Antibody side chains against the UPF0235 protein A2359_04885

The surface this antibody covers on the bacterial UPF0235 protein A2359_04885 is a patch of β-strands and a loop joining two of them. The strands offer a mix of hydrophobic and charged side chains, while the loop carries a lysine, a threonine and an arginine.

Target sequence: MRIYVRVTPRAGKNEVLKISEGEYKVKVTAPPERGRANEKVIELLACHFEVPKSLVKIIAGKTARVKIIDVG

Starting antibody Fv: VH: QVQLQQSGAELVRPGASVTLSCKASGYTFTRLYIHWVKQTPVHGLEWIGTIFPGDGDTAYNQKFKGKAILTAGKSSSTAYMELRSLTSEDSAVYYCTGQLLDLIYWGQGTLVTVSA VL: DVVMTQTPLSLPVSLGDQASISCRSSQSLLDSDGDAQLHWYLQKPGQSPNLLIYKVSNRASGVPDRFSGSGSGTDFTLKISRVEAEDLGVYFCSQLGYTPHTFGGGTKLEIK

Backbone model:
Amino acid sequence: MRIYVRVTPRAGKNEVLKISEGEYKVKVTAPPERGRANEKVIELLACHFEVPKSLVKIIAGKTARVKIIDVG
Amino acid sequence: QVQLQQSGAELVRPGASVTLSCKASGYTFTRLYIHWVKQTPVHGLEWIGTIFPGDGDTAYNQKFKGKAILTAGKSSSTAYMELRSLTSEDSAVYYCTGQLLDLIYWGQGTLVTVSA
Amino acid sequence: DVVMTQTPLSLPVSLGDQASISCRSSQSLLDSDGDAQLHWYLQKPGQSPNLLIYKVSNRASGVPDRFSGSGSGTDFTLKISRVEAEDLGVYFCSQLGYTPHTFGGGTKLEIK
């Protein structure tokens, strides 16, 4: 399934929030530099959806705050 | 389609400050990344910094830290860049850009001329 | 900082010619997924830059298929198969994979 994710890096805590069907907010403590925030986003979504990390792929917006991500 | 309308040309004296604006339309402003870019004949295009209006978070090119201050007004869908302590080196065309996923949209640019 | 080096600086052409513009980065732009955040822009005379190609090879909306991008790692190429008058202007590459974001110095496409 394909979801839109709004990412907040350097947040006070790591958190996944469902906003609506197919739309999530993800907070990560990691900084945005060189894929560190993206790695944590993948990790948190994998945990949230109970899938392996390899099934969570950022398909668009790797350098943007709003991303399109495939899960499964 | 994302559109960015920038404020008009500025003629300013050395030592002053100026604030440039960039009004976004055609998409939810708080979901765009807004970048600022300087263009001069000598240095070409230089990235100044970035603001995410959704939370006000900023990142700056170290070269422009202390020179440029980026802010955003969510209710007005407008990003702002203040340029401080102007010198002739600050004379340039300044662009805002809007980033949506992998796509980049450019404003029309604002000419700043610093002249005694 | 990642230095983006474009060649040539000036590219005189006749209409209908093929044109090729090179962009090299001082570090690999390749990420672990095989993507590179390398974009191309055209700045026509008197205008702002406009996105032509994003992520090496993807044409932006409305960009004709005579424009193609290729490359990987540190070496990237923009090709124009048949130059038209509307293609004249300055071409820039940029990278967004590293902070600060950096641009190439530009390649001016002009009539012989």
């Amino acid at each position: 399934m394909r979801i839109y994710v709004r990412v907040t890096p350097r947040a006070g805590k790591n958190e996944v929030l469902k906003i609506s069907e197919g739309e999530y907010k993800v907070k990560v403590t990691a900084p945005p530099e060189r894929g560190r925030a993206n790695e944590k986003v993948i990790e948190l979504l994998a945990c949230h959806f109970e899938v392996p990390k390899s099934l969570v792929k950022i398909i668009a917006g790797k350098t943007a705050r709003v991303k399109i991500i495939d899960v499964g | 389609q994302v559109q960015l309308q920038q404020s008009g040309a500025e003629l300013v004296r050395p030592g002053a400050s100026v604030t440039l604006s960039c009004k976004a339309s055609g998409y939810t402003f708080t979901r765009l990344y807004i970048h600022w870019v300087k263009q001069t004949p000598v240095h070409g295009l230089e990235w100044i910094g970035t603001i995410f209006p959704g939370d006000g978070d900023t990142a700056y090119n170290q070269k422009f830290k202390g020179k440029a201050i980026l802010t955003a007004g969510k209710s007005s869908s407008t990003a702002y860049m203040e340029l401080r302590s102007l010198t002739s080196e600050d004379s340039a065309v300044y662009y805002c850009t809007g980033q949506l996923l992998d796509l980049i949209y450019w404003g029309q640019g604002t000419l700043v001329t610093v002249s005694a | 900082d990642v230095v983006m080096t474009q060649t040539p600086l000036s590219l005189p052409v006749s209409l209908g010619d093929q044109a090729s513009i090179s962009c090299r980065s001082s570090q690999s732009l390749l990420d672990s997924d095989g993507d590179a955040q390398l974009h191309w822009y055209l700045q026509k005379p008197g205008q702002s830059p406009n996105l032509l190609i994003y992520k090496v090879s993807n044409r932006a909306s409305g960009v004709p298929d005579r424009f193609s991008g290729s490359g990987s790692g540190t070496d990237f190429t923009l090709k124009i198969s048949r130059v038209e008058a509307e293609d004249l202007g300055v071409y820039f590459c940029s990278q967004l994979g590293y902070t600060p974001h950096t641009f190439g110095g530009g390649t001016k496409l002009e009539i012989k």

All structures and binding effects here are predictions from assessing computer-built interfaces, and none is measured. Residues are numbered sequentially along each chain, not by an antibody convention. Each step mutates the working design, the best so far, and is compared with it.

Step 1. Heavy-chain Leu101 to Val is paired with light-chain Asp35 to Phe. The leucine, in CDR-H3, rests against target Ala60, Gly61, Lys67 and Ile68; the aspartate, in CDR-L1, forms a salt bridge with target Lys62. The pair is predicted to weaken binding greatly. No reliable binding arrangement emerges. Shorter reach and a lost charge are both plausible causes.

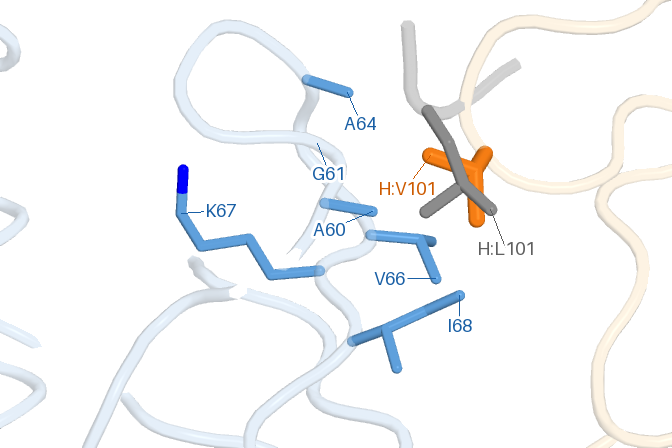
Heavy-chain Leu101 to Val, with the old side chain gray, the new one orange, and target residues including Ala60, Gly61 and Ile68 blue. Each close-up shows one of several predicted models, with close polar atoms joined by dashes; the text follows the consensus of the predictions, so the two can differ.

Step 2. Heavy-chain Leu101 becomes Gln, and light-chain Leu96 becomes His. The first occupies the patch around target Ile68; the second, in CDR-L3, only grazes target Thr63. The expected consequence for binding is severe impairment. The antibody's placement is uncertain. A polar amide may suit that hydrophobic patch poorly, though histidine could share the blame.

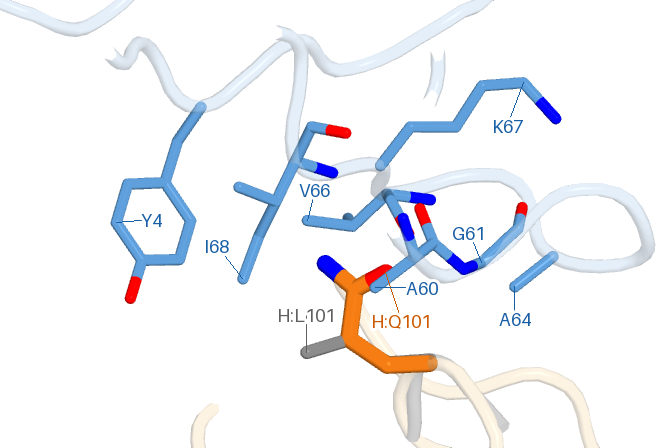
Heavy-chain Leu101 to Gln, overlaid on the earlier pose, near target Ala60 and Ile68.

Step 3. Heavy-chain Asp57 to Glu, in CDR-H2, accompanies light-chain Asp35 to Phe. These aspartates pair with target Arg65 and Lys62, respectively. The modelled complex seems far more loosely bound, and its geometry is unresolved. Phe35 has now appeared in two setbacks, which makes it a suspect, but neither tests it alone.

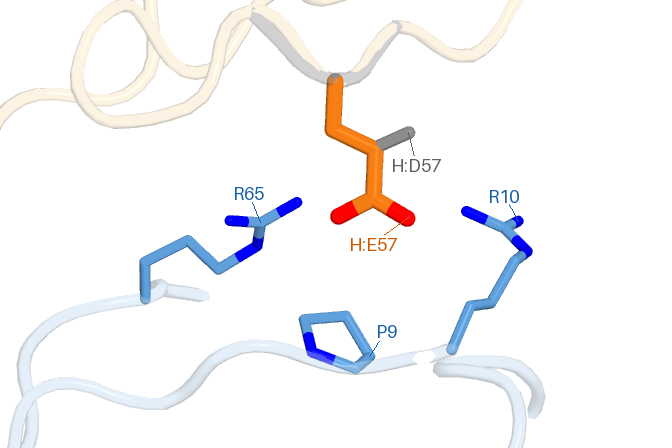
Heavy-chain Asp57 to Glu, overlaid on the earlier pose, near target Arg10 and Arg65.

Step 4. Heavy-chain Phe52, in CDR-H2, lies against target Arg6 and Arg65 and is mutated to Ala. This sharply weakens predicted binding. No dependable pose remains. An aromatic face can stack against arginine's flat, charged end, and a methyl group probably cannot replace it.

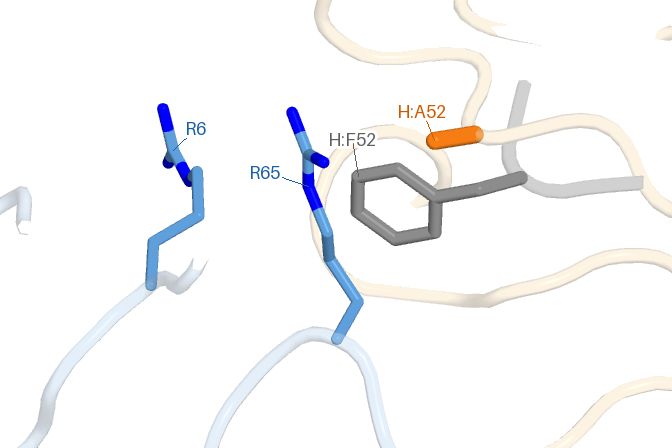
Heavy-chain Phe52 to Ala beside target Arg6 and Arg65.

Step 5. The binder is changed by heavy-chain Phe52 to Glu, at the same contact with the two target arginines. A large impairment of binding is computed. The pose is again uncertain. Opposite charge looks attractive on paper, but apparently does not substitute for the ring.

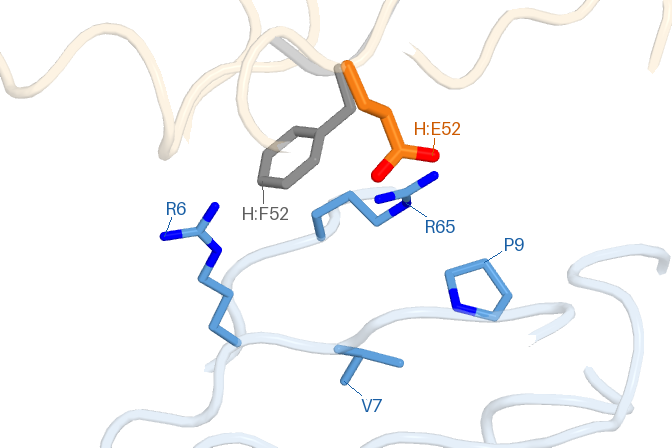
Heavy-chain Phe52 to Glu, overlaid on the earlier pose, near target Arg6 and Arg65.

Step 6. Light-chain Lys55 to Met, in CDR-L2, comes with light-chain Leu96 to Ser. The old residues merely brush target Ile59 and Thr63, respectively. With both, the predicted complex seems more loosely bound. It has no trustworthy pose, and such faint original contacts do not explain the loss.

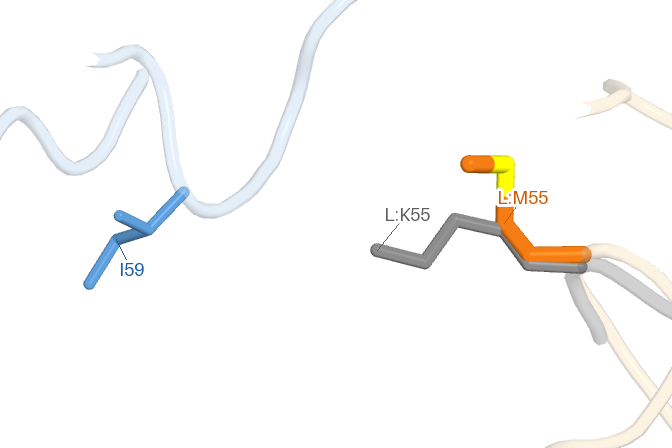
Light-chain Lys55 to Met, overlaid on the earlier pose, near target Ile59.

Step 7. Heavy-chain Asp102, in CDR-H3, touches target Ala60 and hydrogen-bonds to the backbone of target Gly61. Mutating it to His is expected to weaken binding greatly. The new contacts cannot be assigned reliably. The bulkier ring probably fits poorly where a compact carboxylate meets the backbone.

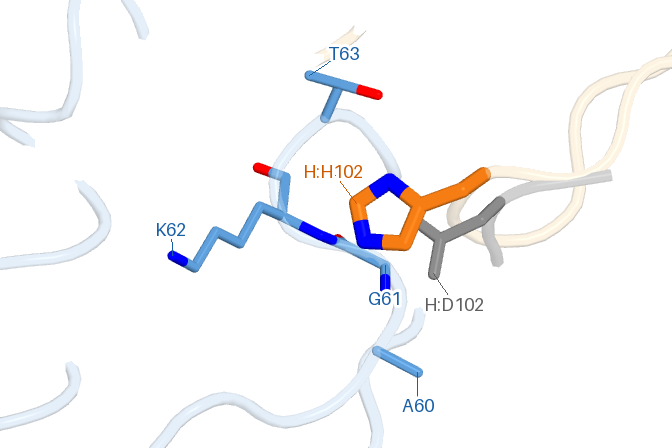
Heavy-chain Asp102 to His, overlaid on the earlier pose, near target Ala60 and Gly61.

Step 8. Heavy-chain Tyr33 becomes Phe, and heavy-chain Phe52 becomes Leu. The tyrosine, in CDR-H1, leans on target Ala64 and Arg65; the phenylalanine meets target Arg6 and Arg65. What follows is a large predicted impairment, with no settled pose. Losing either the hydroxyl at 33 or the ring at 52 could be responsible.

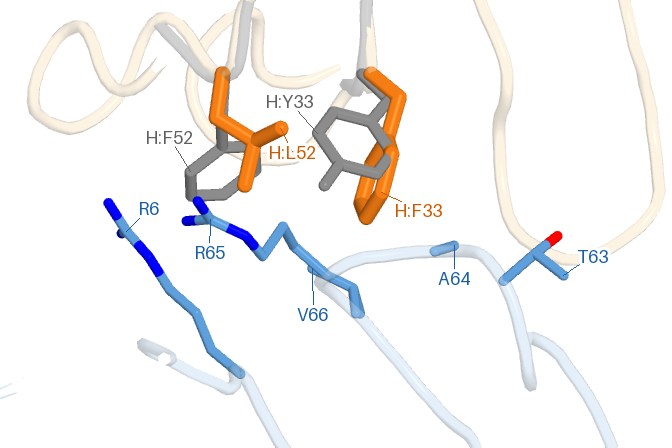
Heavy-chain Tyr33 to Phe and Phe52 to Leu, overlaid on the earlier pose, near target Arg6, Ala64 and Arg65.

Step 9. Heavy-chain Arg31 to Trp is combined with light-chain Leu96 to Asn. The arginine, in CDR-H1, forms a salt bridge with target Glu23 and touches target Val66; the leucine skims target Thr63. The modelled complex seems more tightly bound. Trp31 gives up the salt bridge but covers target Tyr4 and Val66, while Asn96 sits against target Thr63 and hydrogen-bonds to it. Added hydrophobic burial and a well-placed amide may each help. Both mutations enter the working design.

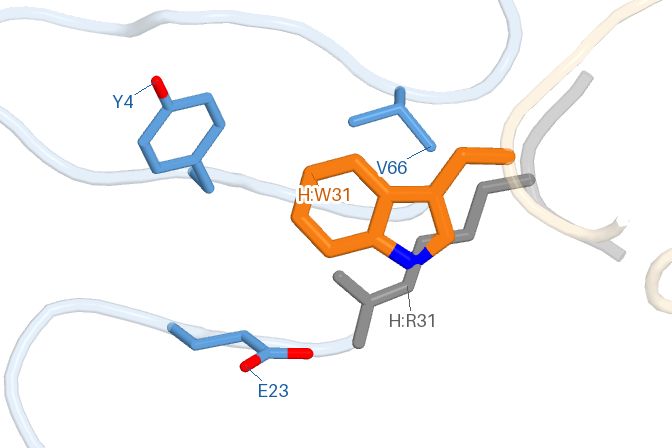
Heavy-chain Arg31 to Trp beside target Tyr4, Glu23 and Val66.

Step 10. Heavy-chain Phe52 to Leu now comes alone, replacing the ring against target Arg6 and Arg65. It greatly weakens computed binding and leaves the pose in doubt. Together with alanine and glutamate, leucine suggests that this position needs a flat aromatic surface, beyond simple hydrophobicity.

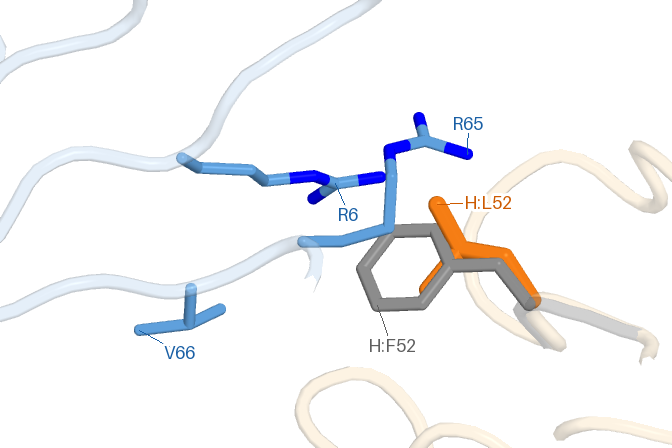
Heavy-chain Phe52 to Leu, overlaid on the earlier pose, near target Arg6 and Arg65.

Step 11. The binder is changed by light-chain Asp33 to Ser, at one of three CDR-L1 aspartates that form salt bridges with target Lys62. The predicted result is severe impairment. No convincing pose is found. Serine is shorter and neutral, and the two remaining acids apparently cannot compensate.

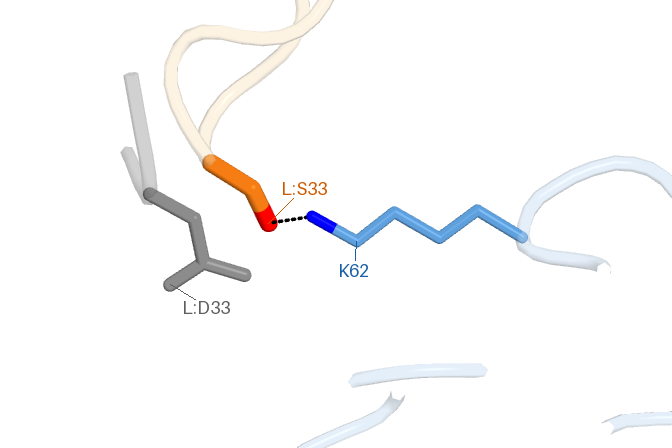
Light-chain Asp33 to Ser beside target Lys62.

Step 12. Heavy-chain Tyr33, resting on target Ala64 and Arg65, is mutated to Gln. The predicted complex seems more tightly bound. Gln33 still touches target Ala64 and now hydrogen-bonds to the backbone of target Thr63 and Arg65. Nearby, the backbone of heavy-chain Thr30 gains a hydrogen bond to target Arg6, while heavy-chain Phe52 loses its contact with that arginine. An amide both donates and accepts hydrogen bonds, which probably suits the exposed loop backbone. Gln33 joins the working design.

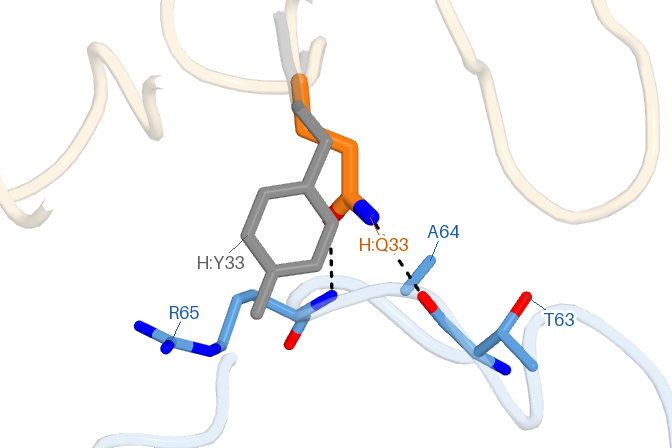
Heavy-chain Tyr33 to Gln beside target Thr63, Ala64 and Arg65.

Step 13. Heavy-chain Leu101 to Gly is paired with light-chain Tyr98 to Phe. The leucine covers the patch around target Ala60 and Ile68; the tyrosine, in CDR-L3, has no consistent target contact in the working design. The pair is expected to weaken binding greatly. The pose is unreliable. Glycine, which would leave the patch bare and loosen the loop, is the likelier cause, though it is not tested alone.

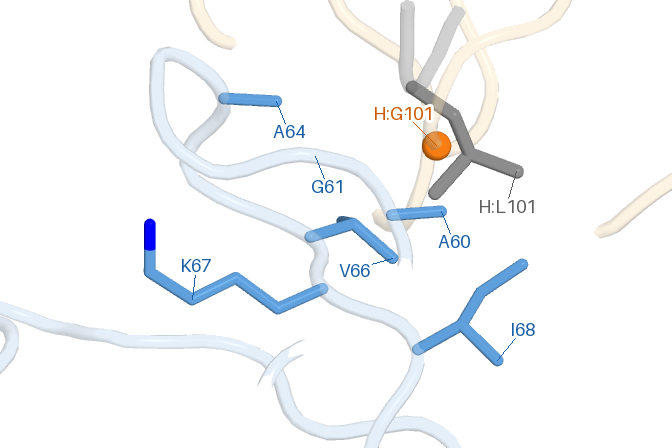
Heavy-chain Leu101 to Gly beside target Ala60, Gly61 and Ile68.

Step 14. Heavy-chain Asp102 and light-chain Asp35 both become Glu. The first meets target Ala60 and the backbone of target Gly61; the second pairs with target Lys62. Predicted binding suffers a large impairment. All these contacts persist, so they do not explain the result. The extra methylene groups may bring strain or unwanted flexibility.

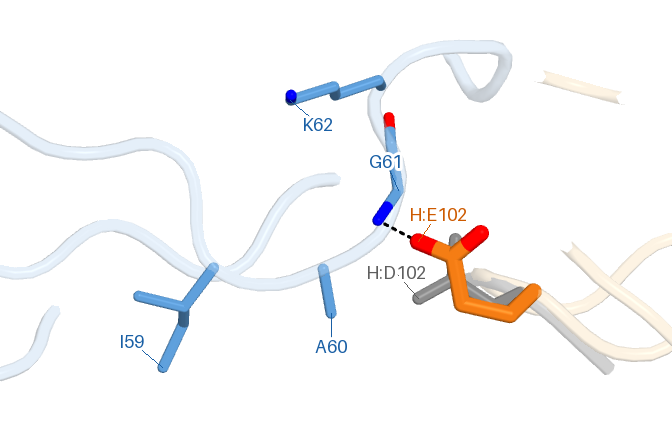
Heavy-chain Asp102 to Glu beside target Ala60, Gly61 and Lys62.

Step 15. Heavy-chain Gly54 to Tyr, in CDR-H2, accompanies heavy-chain Leu101 to Ile. The glycine scarcely reaches target Arg6; the leucine contacts target Ala60, Gly61, Lys67 and Ile68. The computed complex seems more tightly bound. Tyr54 lies against target Arg6 and hydrogen-bonds to target Lys25. Ile101 keeps target Ala60 and Ile68 and trades the other two for target Tyr4. Heavy-chain Asp55 loses its salt bridge with target Arg65. The new strand contacts plausibly outweigh that loss, although credit cannot be divided. Both mutations are carried forward.

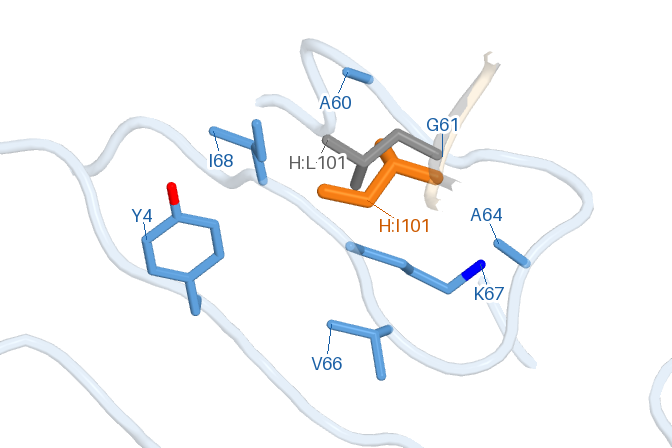
Heavy-chain Leu101 to Ile beside target Tyr4, Ala60 and Ile68.

Step 16. Heavy-chain Thr30 becomes Ile, and heavy-chain Tyr54 becomes Trp. The threonine's backbone hydrogen-bonds to target Arg6; the tyrosine contacts target Arg6 and Lys25. Together they sharply weaken predicted binding. Ile30 keeps the backbone bond and Trp54 stays against target Arg6, but the bond to target Lys25 disappears, and heavy-chain Ile101 loses target Tyr4. The missing tyrosine hydroxyl may matter, as may the added bulk at either position.

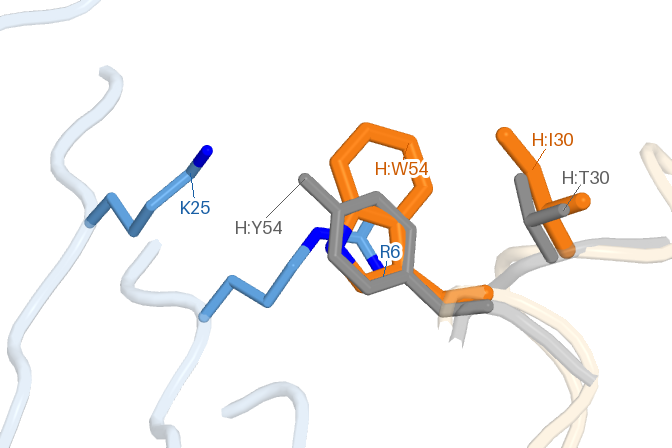
Heavy-chain Tyr54 to Trp and Thr30 to Ile beside target Arg6 and Lys25.

The best design is the one from step 15, carrying heavy-chain Trp31, Gln33, Tyr54 and Ile101 and light-chain Asn96. It is predicted to bind far better than the starting antibody, and its interface is modelled with confidence.

Final antibody Fv: VH: QVQLQQSGAELVRPGASVTLSCKASGYTFTWLQIHWVKQTPVHGLEWIGTIFPYDGDTAYNQKFKGKAILTAGKSSSTAYMELRSLTSEDSAVYYCTGQLIDLIYWGQGTLVTVSA VL: DVVMTQTPLSLPVSLGDQASISCRSSQSLLDSDGDAQLHWYLQKPGQSPNLLIYKVSNRASGVPDRFSGSGSGTDFTLKISRVEAEDLGVYFCSQNGYTPHTFGGGTKLEIK

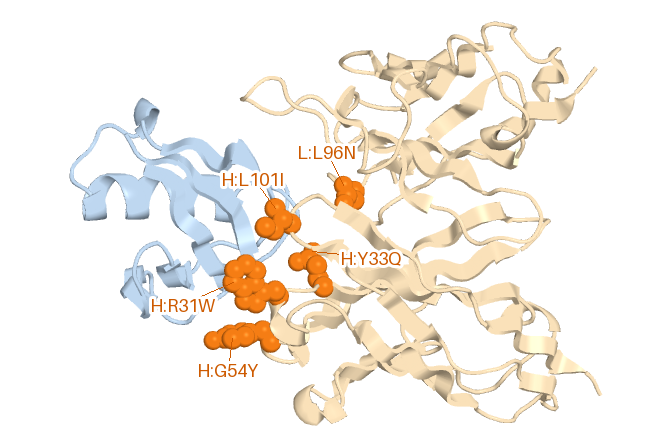
The whole final complex, with the target pale blue, the binder pale orange, and side chains that differ from the start as orange spheres.

On the target's strands, the predictions favor substantial hydrophobic side chains: heavy-chain Trp31 over target Tyr4 and Val66, and heavy-chain Ile101 over target Tyr4, Ala60 and Ile68. They favor aromatic rings against the arginines, with heavy-chain Phe52 on target Arg65 and heavy-chain Tyr54 on target Arg6, where it also reaches target Lys25.

Along the target's loop, they favor precisely placed polar groups. Heavy-chain Gln33 and Asp102 bond to its backbone, and heavy-chain Gln99 and light-chain Asn96 bond to target Thr63. Light-chain Asp31, Asp33 and Asp35 surround target Lys62, while heavy-chain Asp57 pairs with target Arg65.

The clearest things to avoid, each predicted from single mutations, are removing the ring at heavy-chain 52, putting histidine at heavy-chain 102, and putting serine at light-chain 33. Paired mutations argue more tentatively against a small or polar residue at heavy-chain 101, and against lengthening the interface aspartates to glutamate.